Fitting an antibody Fv to an acidic surface of CutA

This site on the divalent-cation tolerance protein CutA, from an Opitutae bacterium, mixes many acidic side chains with a few basic ones and small hydrophobic patches. A binder has to cover those patches while giving the neighbouring charged and polar groups either a partner or access to water.

Target sequence: MKHRIGIGITTCPDENAALEIVESLLRSNLIACGQVEGPLKSIYRWDGRLNRETEWKVTLKFKLSNLDDLGVKMREIHPYDVPQWVAWDAEASEEYGKWVDDPTEKG

Starting Fv: VH: EVQLVQSGAEVKKPGESLKISCKGSGYTFSKHSIGWVRQMPGKGLEWMGIIFLKLDSARYSPSFQGQVTISADKSISTAYLQWSSLKASDTAMYYCARQNSRSGALDFWGQGTLVTVSS VL: DIQMTQSPSSLSASVGDRVTITCRASQSVDDMLNWYQQKPGKAPKLLIYAGSNLQSGVPSRFSGSGSGTDFTLTISSLQPEDFATYYCQQIGSSPTTFGQGTKVEVK

Predicted starting complex, target first:
Amino acid sequence: MKHRIGIGITTCPDENAALEIVESLLRSNLIACGQVEGPLKSIYRWDGRLNRETEWKVTLKFKLSNLDDLGVKMREIHPYDVPQWVAWDAEASEEYGKWVDDPTEKG
Amino acid sequence: EVQLVQSGAEVKKPGESLKISCKGSGYTFSKHSIGWVRQMPGKGLEWMGIIFLKLDSARYSPSFQGQVTISADKSISTAYLQWSSLKASDTAMYYCARQNSRSGALDFWGQGTLVTVSS
Amino acid sequence: DIQMTQSPSSLSASVGDRVTITCRASQSVDDMLNWYQQKPGKAPKLLIYAGSNLQSGVPSRFSGSGSGTDFTLTISSLQPEDFATYYCQQIGSSPTTFGQGTKVEVK
């Protein structure tokens, strides 16, 4: 039986916001871990214009059953009015997947 | 129209507690972060930390971690900076400032609260 | 922590002069640098965000340039109300830090 986990991504306007989002979601037990990387260049069309901005990317790993709750929470806490939130399921190694499902275990 | 109004100047003795306030108006208070900046007499600006009101949590500069508490009461659109035991070296001007949610810059500032700690 | 060094620490100038203030980061902050103006007894005021973007209501004689580690604030023709202290702030890495300030004085 393959072990499936959730992966989600968003982008933030600064590193402090990205770090605090990850830490808040950890405290809420909605994710097992988050990775923050940046600065990166975001290029996108918004309000009829081509935009180029510097952002921080957040990647989250979480128990797949938390997907809906995590999506709701992300919309509540994200600094943007219309944030990126994209998530999918993925196969994980057995040991890692078990940890993602219950990250409070001592490792 | 965006305004941040801070509480008045304080004269305190070492060891006393203090909580100063920053009231926001003219915008949706709970949707923005509020940063705190110290300016010691004749010195530059020092970032102390920020409260993320959408998250109900604060982050601190390492220099201020454990030295102050940043909090807020969203029901009255007010952020706070608090000391449990003041030191003479806490004598400074303290500013609150709103973080722009898109740029991350401190786009509106309070007028400052002068805190004087002396025996 | 990223150290921000401003140059010069002070300068004397006359109305009409072109004034240039520099800010150097100890590590790259991409374009994540802001400039503030502070007049005696007043709160700081945002002038420039993200390296080169002029804040609403700020006169066009102010401009910002640079990226990475070296940034410049330019006042094309100094006005009487521009005698003040100027601070840069990086927000490219946590914790955010200010430069030590540059005082622009009347000659």

All structures and binding outcomes here are a model's predictions, and none has been measured. Binder residues are marked HC (heavy chain) or LC (light chain), and unmarked residues belong to the target. Numbering runs sequentially along each chain.

1. Problem: What happens when HC F52L in CDR-H2 is combined with LC S94T and LC T96K in CDR-L3? Solution: Predicted affinity falls sharply. In the starting design, HC Phe52 lies against Asn16, Ala17 and Glu20, LC Ser94 hydrogen-bonds to Glu15 and Asn16, and LC Thr96 grazes Asn16. The model cannot place the mutant reliably, so its contacts are unknown and no single mutation can be blamed. The starting Fv remains the working design.

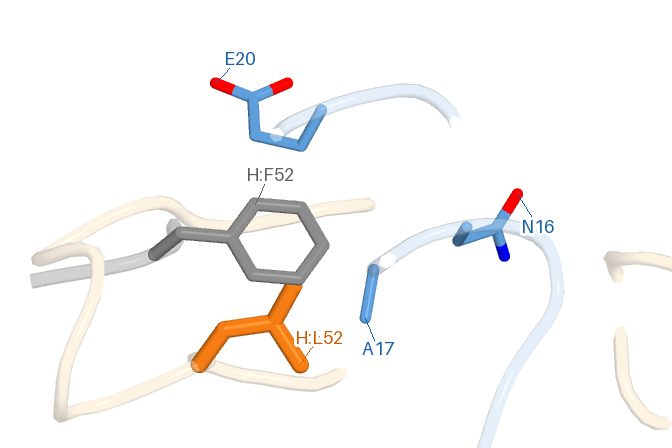
HC F52L beside Asn16, Ala17 and Glu20, with the old side chain gray, the new one orange and target residues blue. These views use one predicted model apiece and draw its polar contacts as dashes; a bond that most other predictions lack is treated as absent in the text.

2. Problem: What does HC S101N do in CDR-H3? Solution: Predicted binding is about the same. The serine only brushes Pro13, Pro79 and Tyr80. Asparagine also reaches Asp81, but its contacts are just as faint, and LC Ser94 stops packing against Glu15. The mutation is not kept.

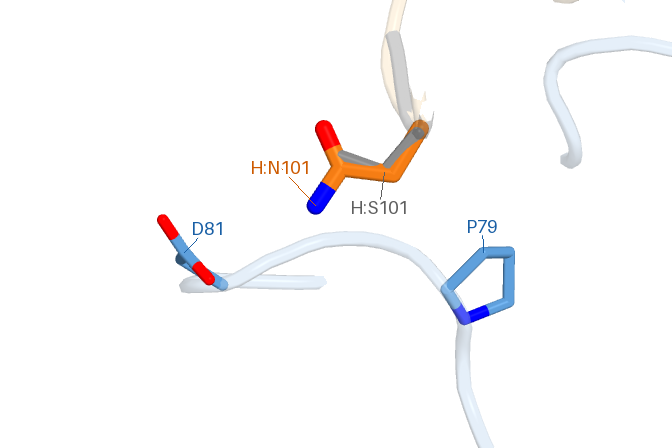
HC S101N with target Pro79 and Asp81.

3. Problem: How does HC L55M fare where CDR-H2 meets the target's helices? Solution: It is predicted to strengthen binding. Leucine rests against Glu20, Ile21 and Ile77, and methionine keeps these contacts while adding Ser24. Its longer, unbranched side chain probably follows this partly hydrophobic surface more closely. This becomes the working design.

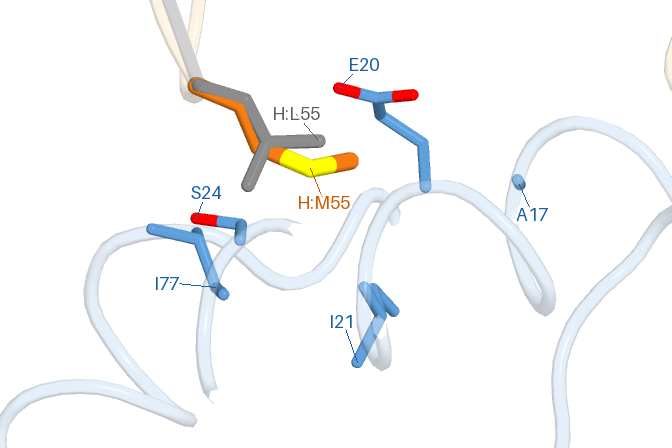
HC L55M with target Ala17, Glu20, Ile21, Ser24 and Ile77.

4. Problem: What comes of adding a side chain in CDR-L3 with LC G92V? Solution: Predicted affinity holds steady. Glycine hardly reaches Pro39 and Trp56, whereas valine sits against both. The added nonpolar contact brings no evident benefit, and the glycine stays.

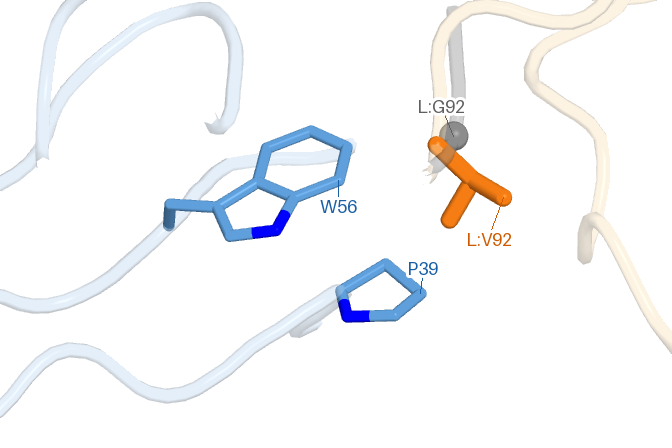
LC G92V with target Pro39 and Trp56.

5. Problem: What if HC K54I trades a charged CDR-H2 side chain for a hydrophobic one? Solution: The result is a large predicted loss. Lysine lies along Ile77 and His78 and hydrogen-bonds to the His78 backbone. Isoleucine contacts Glu76 and Ile77, but its side chain has no donor and the bond disappears. That loss plausibly outweighs the new packing, including that of HC Ser57 against Glu20. The lysine is retained.

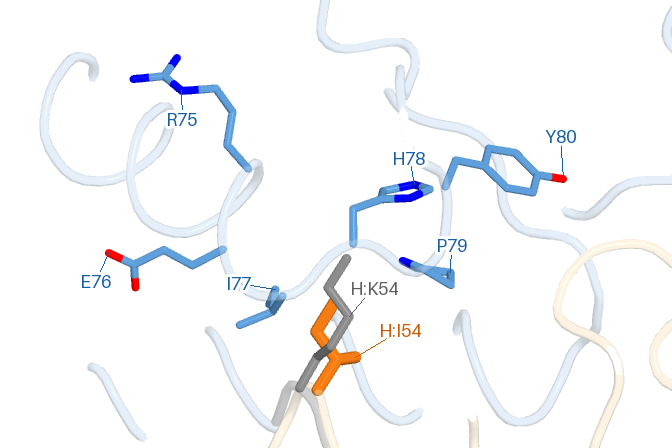
HC K54I with the target stretch from Arg75 to Tyr80.

6. Problem: Does lengthening an acidic side chain in CDR-L1, with LC D30E, matter? Solution: Predicted binding is essentially unchanged. Both acids touch Pro39 and form a salt bridge with Lys41. Glutamate also reaches Thr54, and HC Ser57 gains a hydrogen bond to Arg27. Either length seems to serve the charge pair, and the working design keeps aspartate.

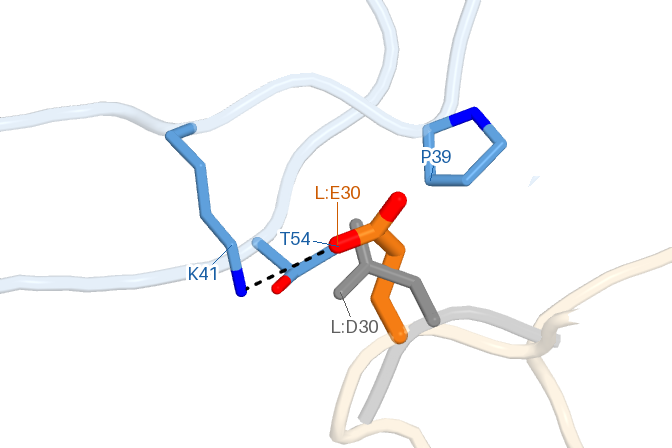
LC D30E with target Pro39, Lys41 and Thr54.

7. Problem: How does an aromatic ring fare in CDR-L3, with LC G92F? Solution: The design is less likely to bind, by the model. Phenylalanine presses against Pro39 and Trp56, which glycine only skims, and hydrogen bonds appear from HC Ser57 to Arg27 and from LC Asp30 to Thr54. These contacts do not explain the loss. Since valine is tolerated, the ring may simply be too bulky. Glycine stays.

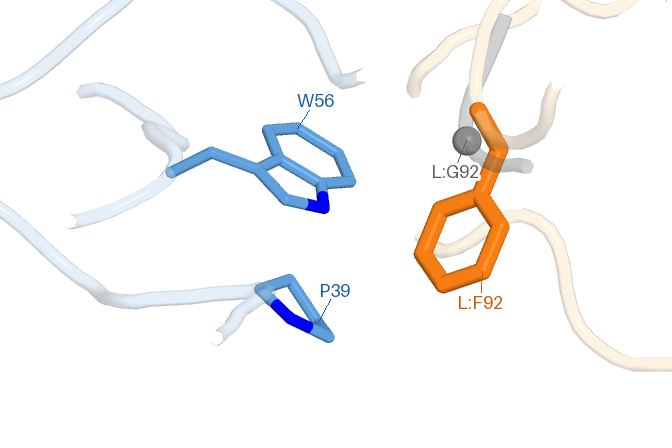
LC G92F with target Pro39 and Trp56.

8. Problem: What does adding a methyl group to CDR-H3, with HC G104A, do? Solution: Predicted affinity rises. Glycine makes only glancing contact with Asp14, while alanine settles against Pro13 and Asp14. The methyl probably fills a small gap and may also stiffen the loop, apparently enough to offset a lost hydrogen bond between HC Gln99 and Asp14. The mutation joins HC L55M in the working design.

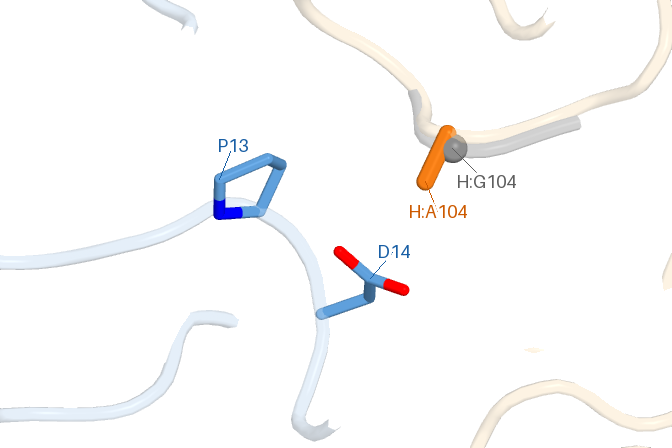
HC G104A with target Pro13 and Asp14.

9. Problem: What if the same position takes a carboxylate, with HC A104D? Solution: This is predicted to weaken binding greatly. The model finds no dependable arrangement for the complex, so the cause has to be inferred from alanine's place against Pro13 and Asp14. Aspartate would bring extra bulk and a negative charge right beside a target acid. Alanine is kept.

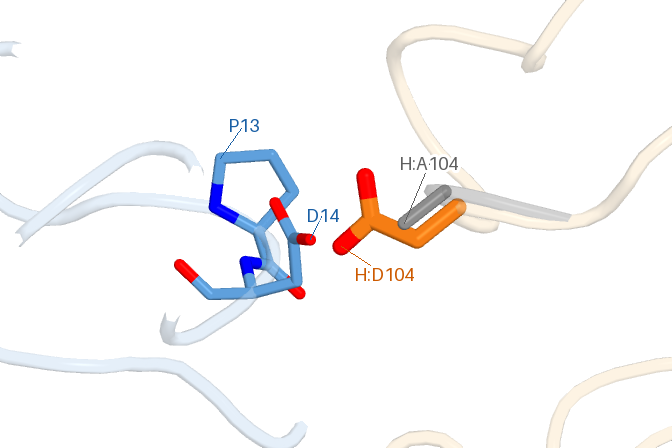
HC A104D laid onto the earlier design's pose, with target Pro13 and Asp14.

10. Problem: How do HC H32Y in CDR-H1, HC S101N in CDR-H3 and LC P95T in CDR-L3 fare together? Solution: They give a predicted gain. Where serine made only light contact, HC Asn101 now rests on Pro79 and hydrogen-bonds to its backbone. The other two positions have no lasting target contact before or after. Elsewhere, LC Ser94 switches to bonding Asn16 through its own backbone, HC Lys54 stops packing against His78, and LC Asp31 loses its salt bridge with Lys41. The new bond to Pro79 may help, but HC S101N alone is neutral in design 2, so the credit cannot be assigned. All three mutations enter the working design.

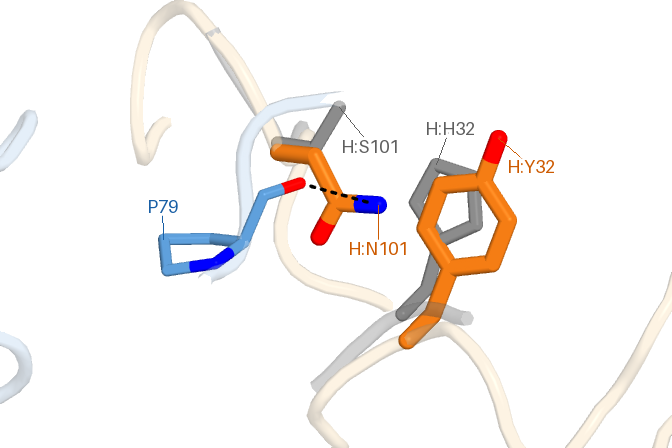
HC S101N and HC H32Y with target Pro79.

11. Problem: What follows when LC D31N removes a charge from CDR-L1? Solution: Predicted affinity stays level. Asparagine hydrogen-bonds to Thr54 just as aspartate does. With the Lys41 salt bridge already absent at this position, a neutral polar group seems sufficient. The mutation is not carried forward.

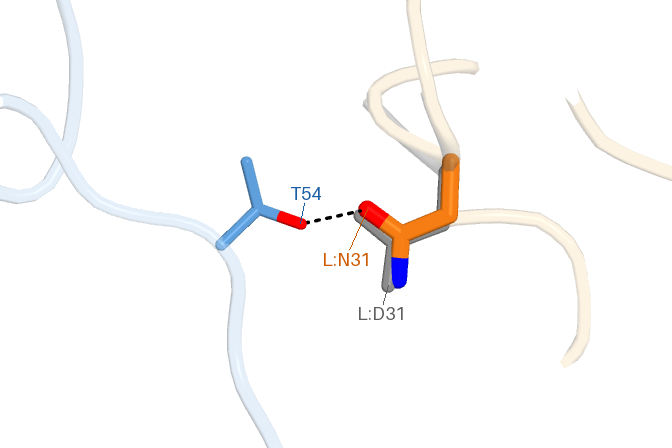
LC D31N with target Thr54.

12. Problem: What is the joint effect of HC F52L, HC S57I and LC G92L? Solution: The design is far less likely to bind, by the model. HC Leu52 keeps contact with Glu20 but gives up the ring's hold on Asn16 and Ala17. HC Ile57 leans on Glu20 in place of serine's hydrogen bonds to Glu20 and Arg27. LC Leu92 meets Pro39 and Trp56, where glycine only grazed Trp56. Nearby, HC Met55 loses packing with Ser24 and HC Arg59 with Asn16 and Leu19, although HC Lys54 regains it with His78 and LC Asp31 pairs with Lys41 again. A looser fit of CDR-H2 on the helix is a likely cause, but no mutation is isolated. None is kept.

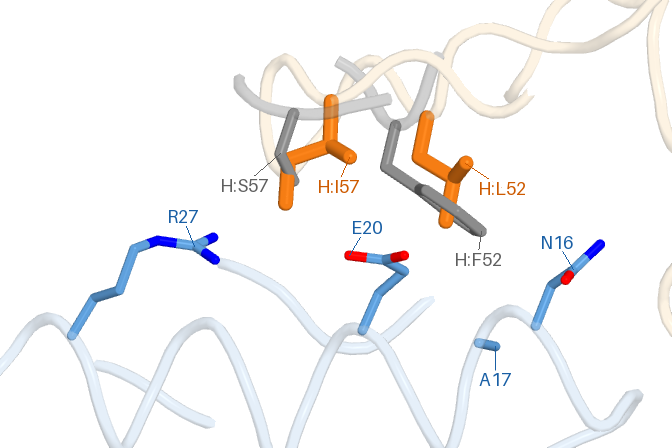
HC F52L and HC S57I with target Asn16, Ala17, Glu20 and Arg27.

13. Problem: How does CDR-H3 respond to HC N101Y? Solution: Predicted affinity falls. Tyrosine lies against Tyr80 and hydrogen-bonds to Asp81, but asparagine's packing and backbone bond at Pro79 are gone, and HC Met55 slips off Ser24. The compact amide appears to suit this target loop better, and it stays.

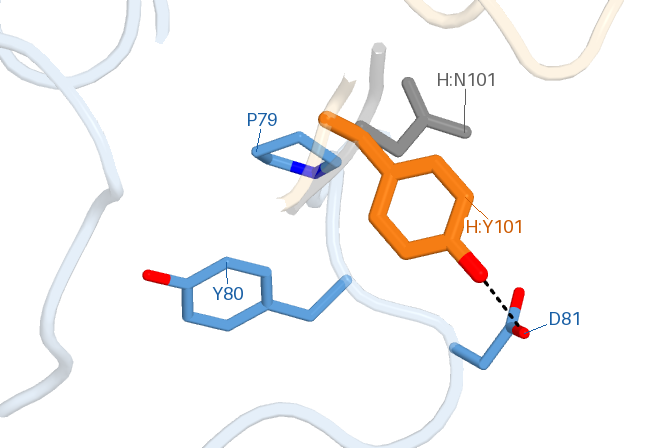
HC N101Y with target Pro79, Tyr80 and Asp81.

14. Problem: What does HC R59S do in CDR-H2? Solution: It brings a large predicted loss. Arginine forms salt bridges with Glu20 and Glu23, hydrogen-bonds to Asn16, and stretches across Asn16, Leu19 and Glu20. Serine scarcely reaches Asn16. HC Ser57 also loses its bond to Arg27, while HC Lys54 gains packing against His78. Arginine's reach and positive charge probably both matter on this acidic helix, and it is retained.

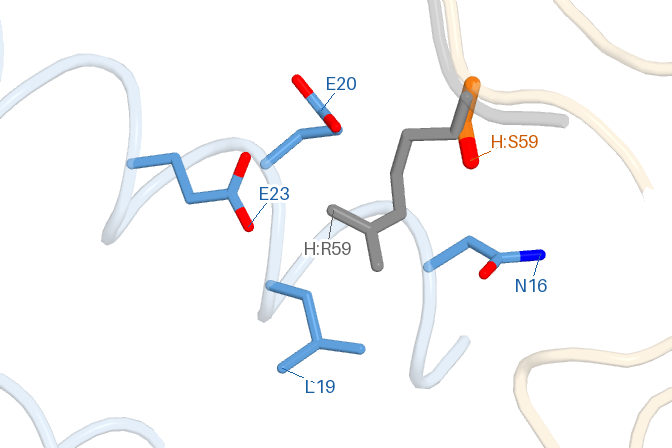
HC R59S with target Asn16, Leu19, Glu20 and Glu23.

15. Problem: What if HC F52R brings another positive charge to that helix? Solution: Predicted affinity drops steeply. Arginine contacts Asn16, Ala17 and Glu20 as phenylalanine does and adds a salt bridge with Asp14, while LC Asp31 regains its own with Lys41. However, HC Ser57 loses its bond to Arg27 and HC Arg59 no longer packs against Glu20. A flexible, charged side chain may be costly to bury here and may unsettle neighbours that a flat ring supports. Phenylalanine stays.

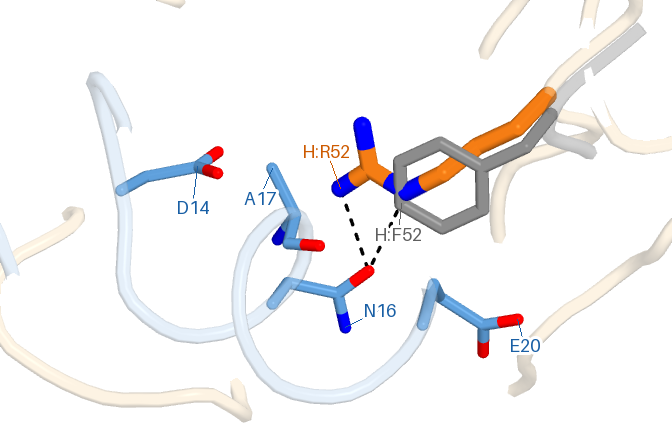
HC F52R with target Asp14, Asn16, Ala17 and Glu20.

16. Problem: What is the effect of HC R102A in CDR-H3? Solution: It is predicted to weaken binding. Arginine pairs with Glu53 and lies against Tyr80, whereas alanine only brushes Pro13 and Tyr80. Losing the salt bridge and the packing together probably accounts for the result. The working design keeps arginine.

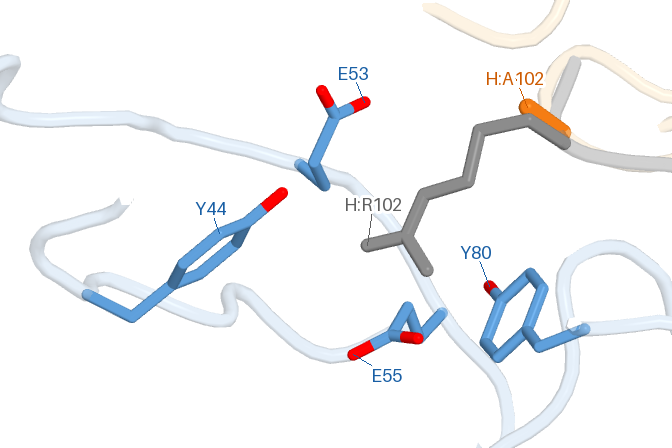
HC R102A with target Tyr44, Glu53, Glu55 and Tyr80.

17. Problem: How does a polar ring fare in CDR-H2, with HC K54H? Solution: The outcome is a predicted loss. Histidine preserves lysine's contact with Ile77 and its hydrogen bond to the His78 backbone, and it adds Pro79, so the contacts alone give no explanation. Lysine's flexibility or more dependable positive charge may matter, which would also fit the isoleucine result. Lysine stays.

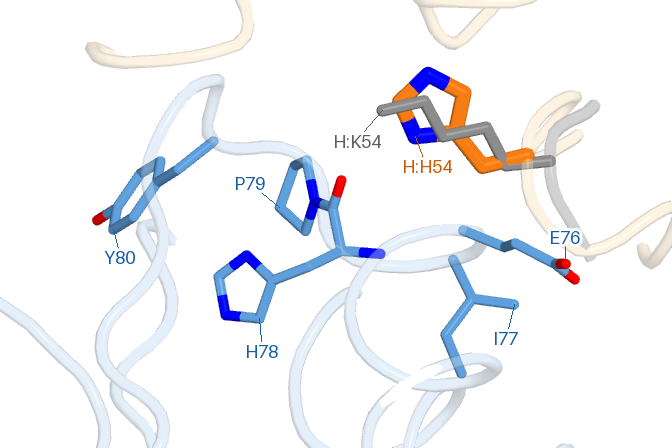
HC K54H with the target stretch from Glu76 to Tyr80.

The best overall is design 10, which carries HC H32Y, HC L55M, HC S101N, HC G104A and LC P95T. The model places its interface confidently and rates it far more likely to bind than the starting Fv.

Final Fv: VH: EVQLVQSGAEVKKPGESLKISCKGSGYTFSKYSIGWVRQMPGKGLEWMGIIFLKMDSARYSPSFQGQVTISADKSISTAYLQWSSLKASDTAMYYCARQNNRSAALDFWGQGTLVTVSS VL: DIQMTQSPSSLSASVGDRVTITCRASQSVDDMLNWYQQKPGKAPKLLIYAGSNLQSGVPSRFSGSGSGTDFTLTISSLQPEDFATYYCQQIGSSTTTFGQGTKVEVK

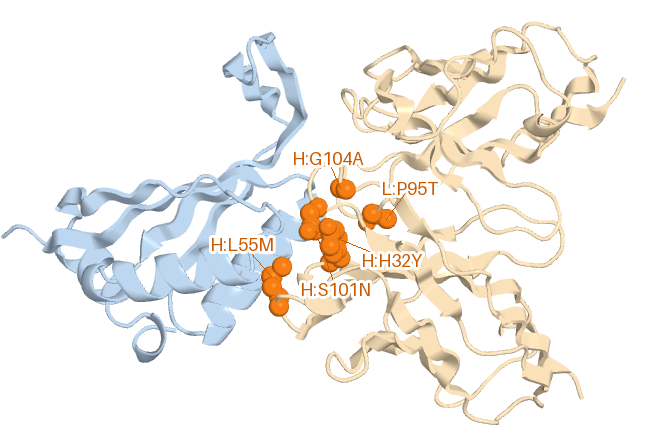
The whole final complex, with the target pale blue, the binder pale orange and the side chains that differ from the start as orange spheres.

Against this target, the predictions favor a closely fitted CDR-H2 on the helices. That means an aromatic HC Phe52 over Asn16, Ala17 and Glu20, a long, basic HC Lys54 at the His78 backbone, and a flexible, hydrophobic HC Met55 reaching Ile21, Ser24 and Ile77. HC Arg59 supplies the positive charge for Glu20 and Glu23. The small, polar HC Ser57 bonds to Glu20 and Arg27, though it is never tested alone.

In CDR-H3, the predictions favor the small methyl of HC Ala104 against Pro13 and Asp14, the amide of HC Asn101 at the Pro79 backbone, and HC Arg102 paired with Glu53. The light chain contributes an acid for Lys41 at LC Asp30 and a polar partner for Thr54 at LC Asp31, both of which tolerate a conservative swap. LC Met32 covers Thr54 and Trp56, and LC Ser94 makes backbone bonds to Glu15 and Asn16.

The changes to avoid, by the model, are an acid at HC 104, arginine at HC 52, isoleucine or histidine at HC 54, large rings at HC 101 or LC 92, and shortening HC Arg59 or HC Arg102. An added contact or salt bridge is not enough on its own, and the single mutations that raise predicted affinity are modest changes that extend an existing fit.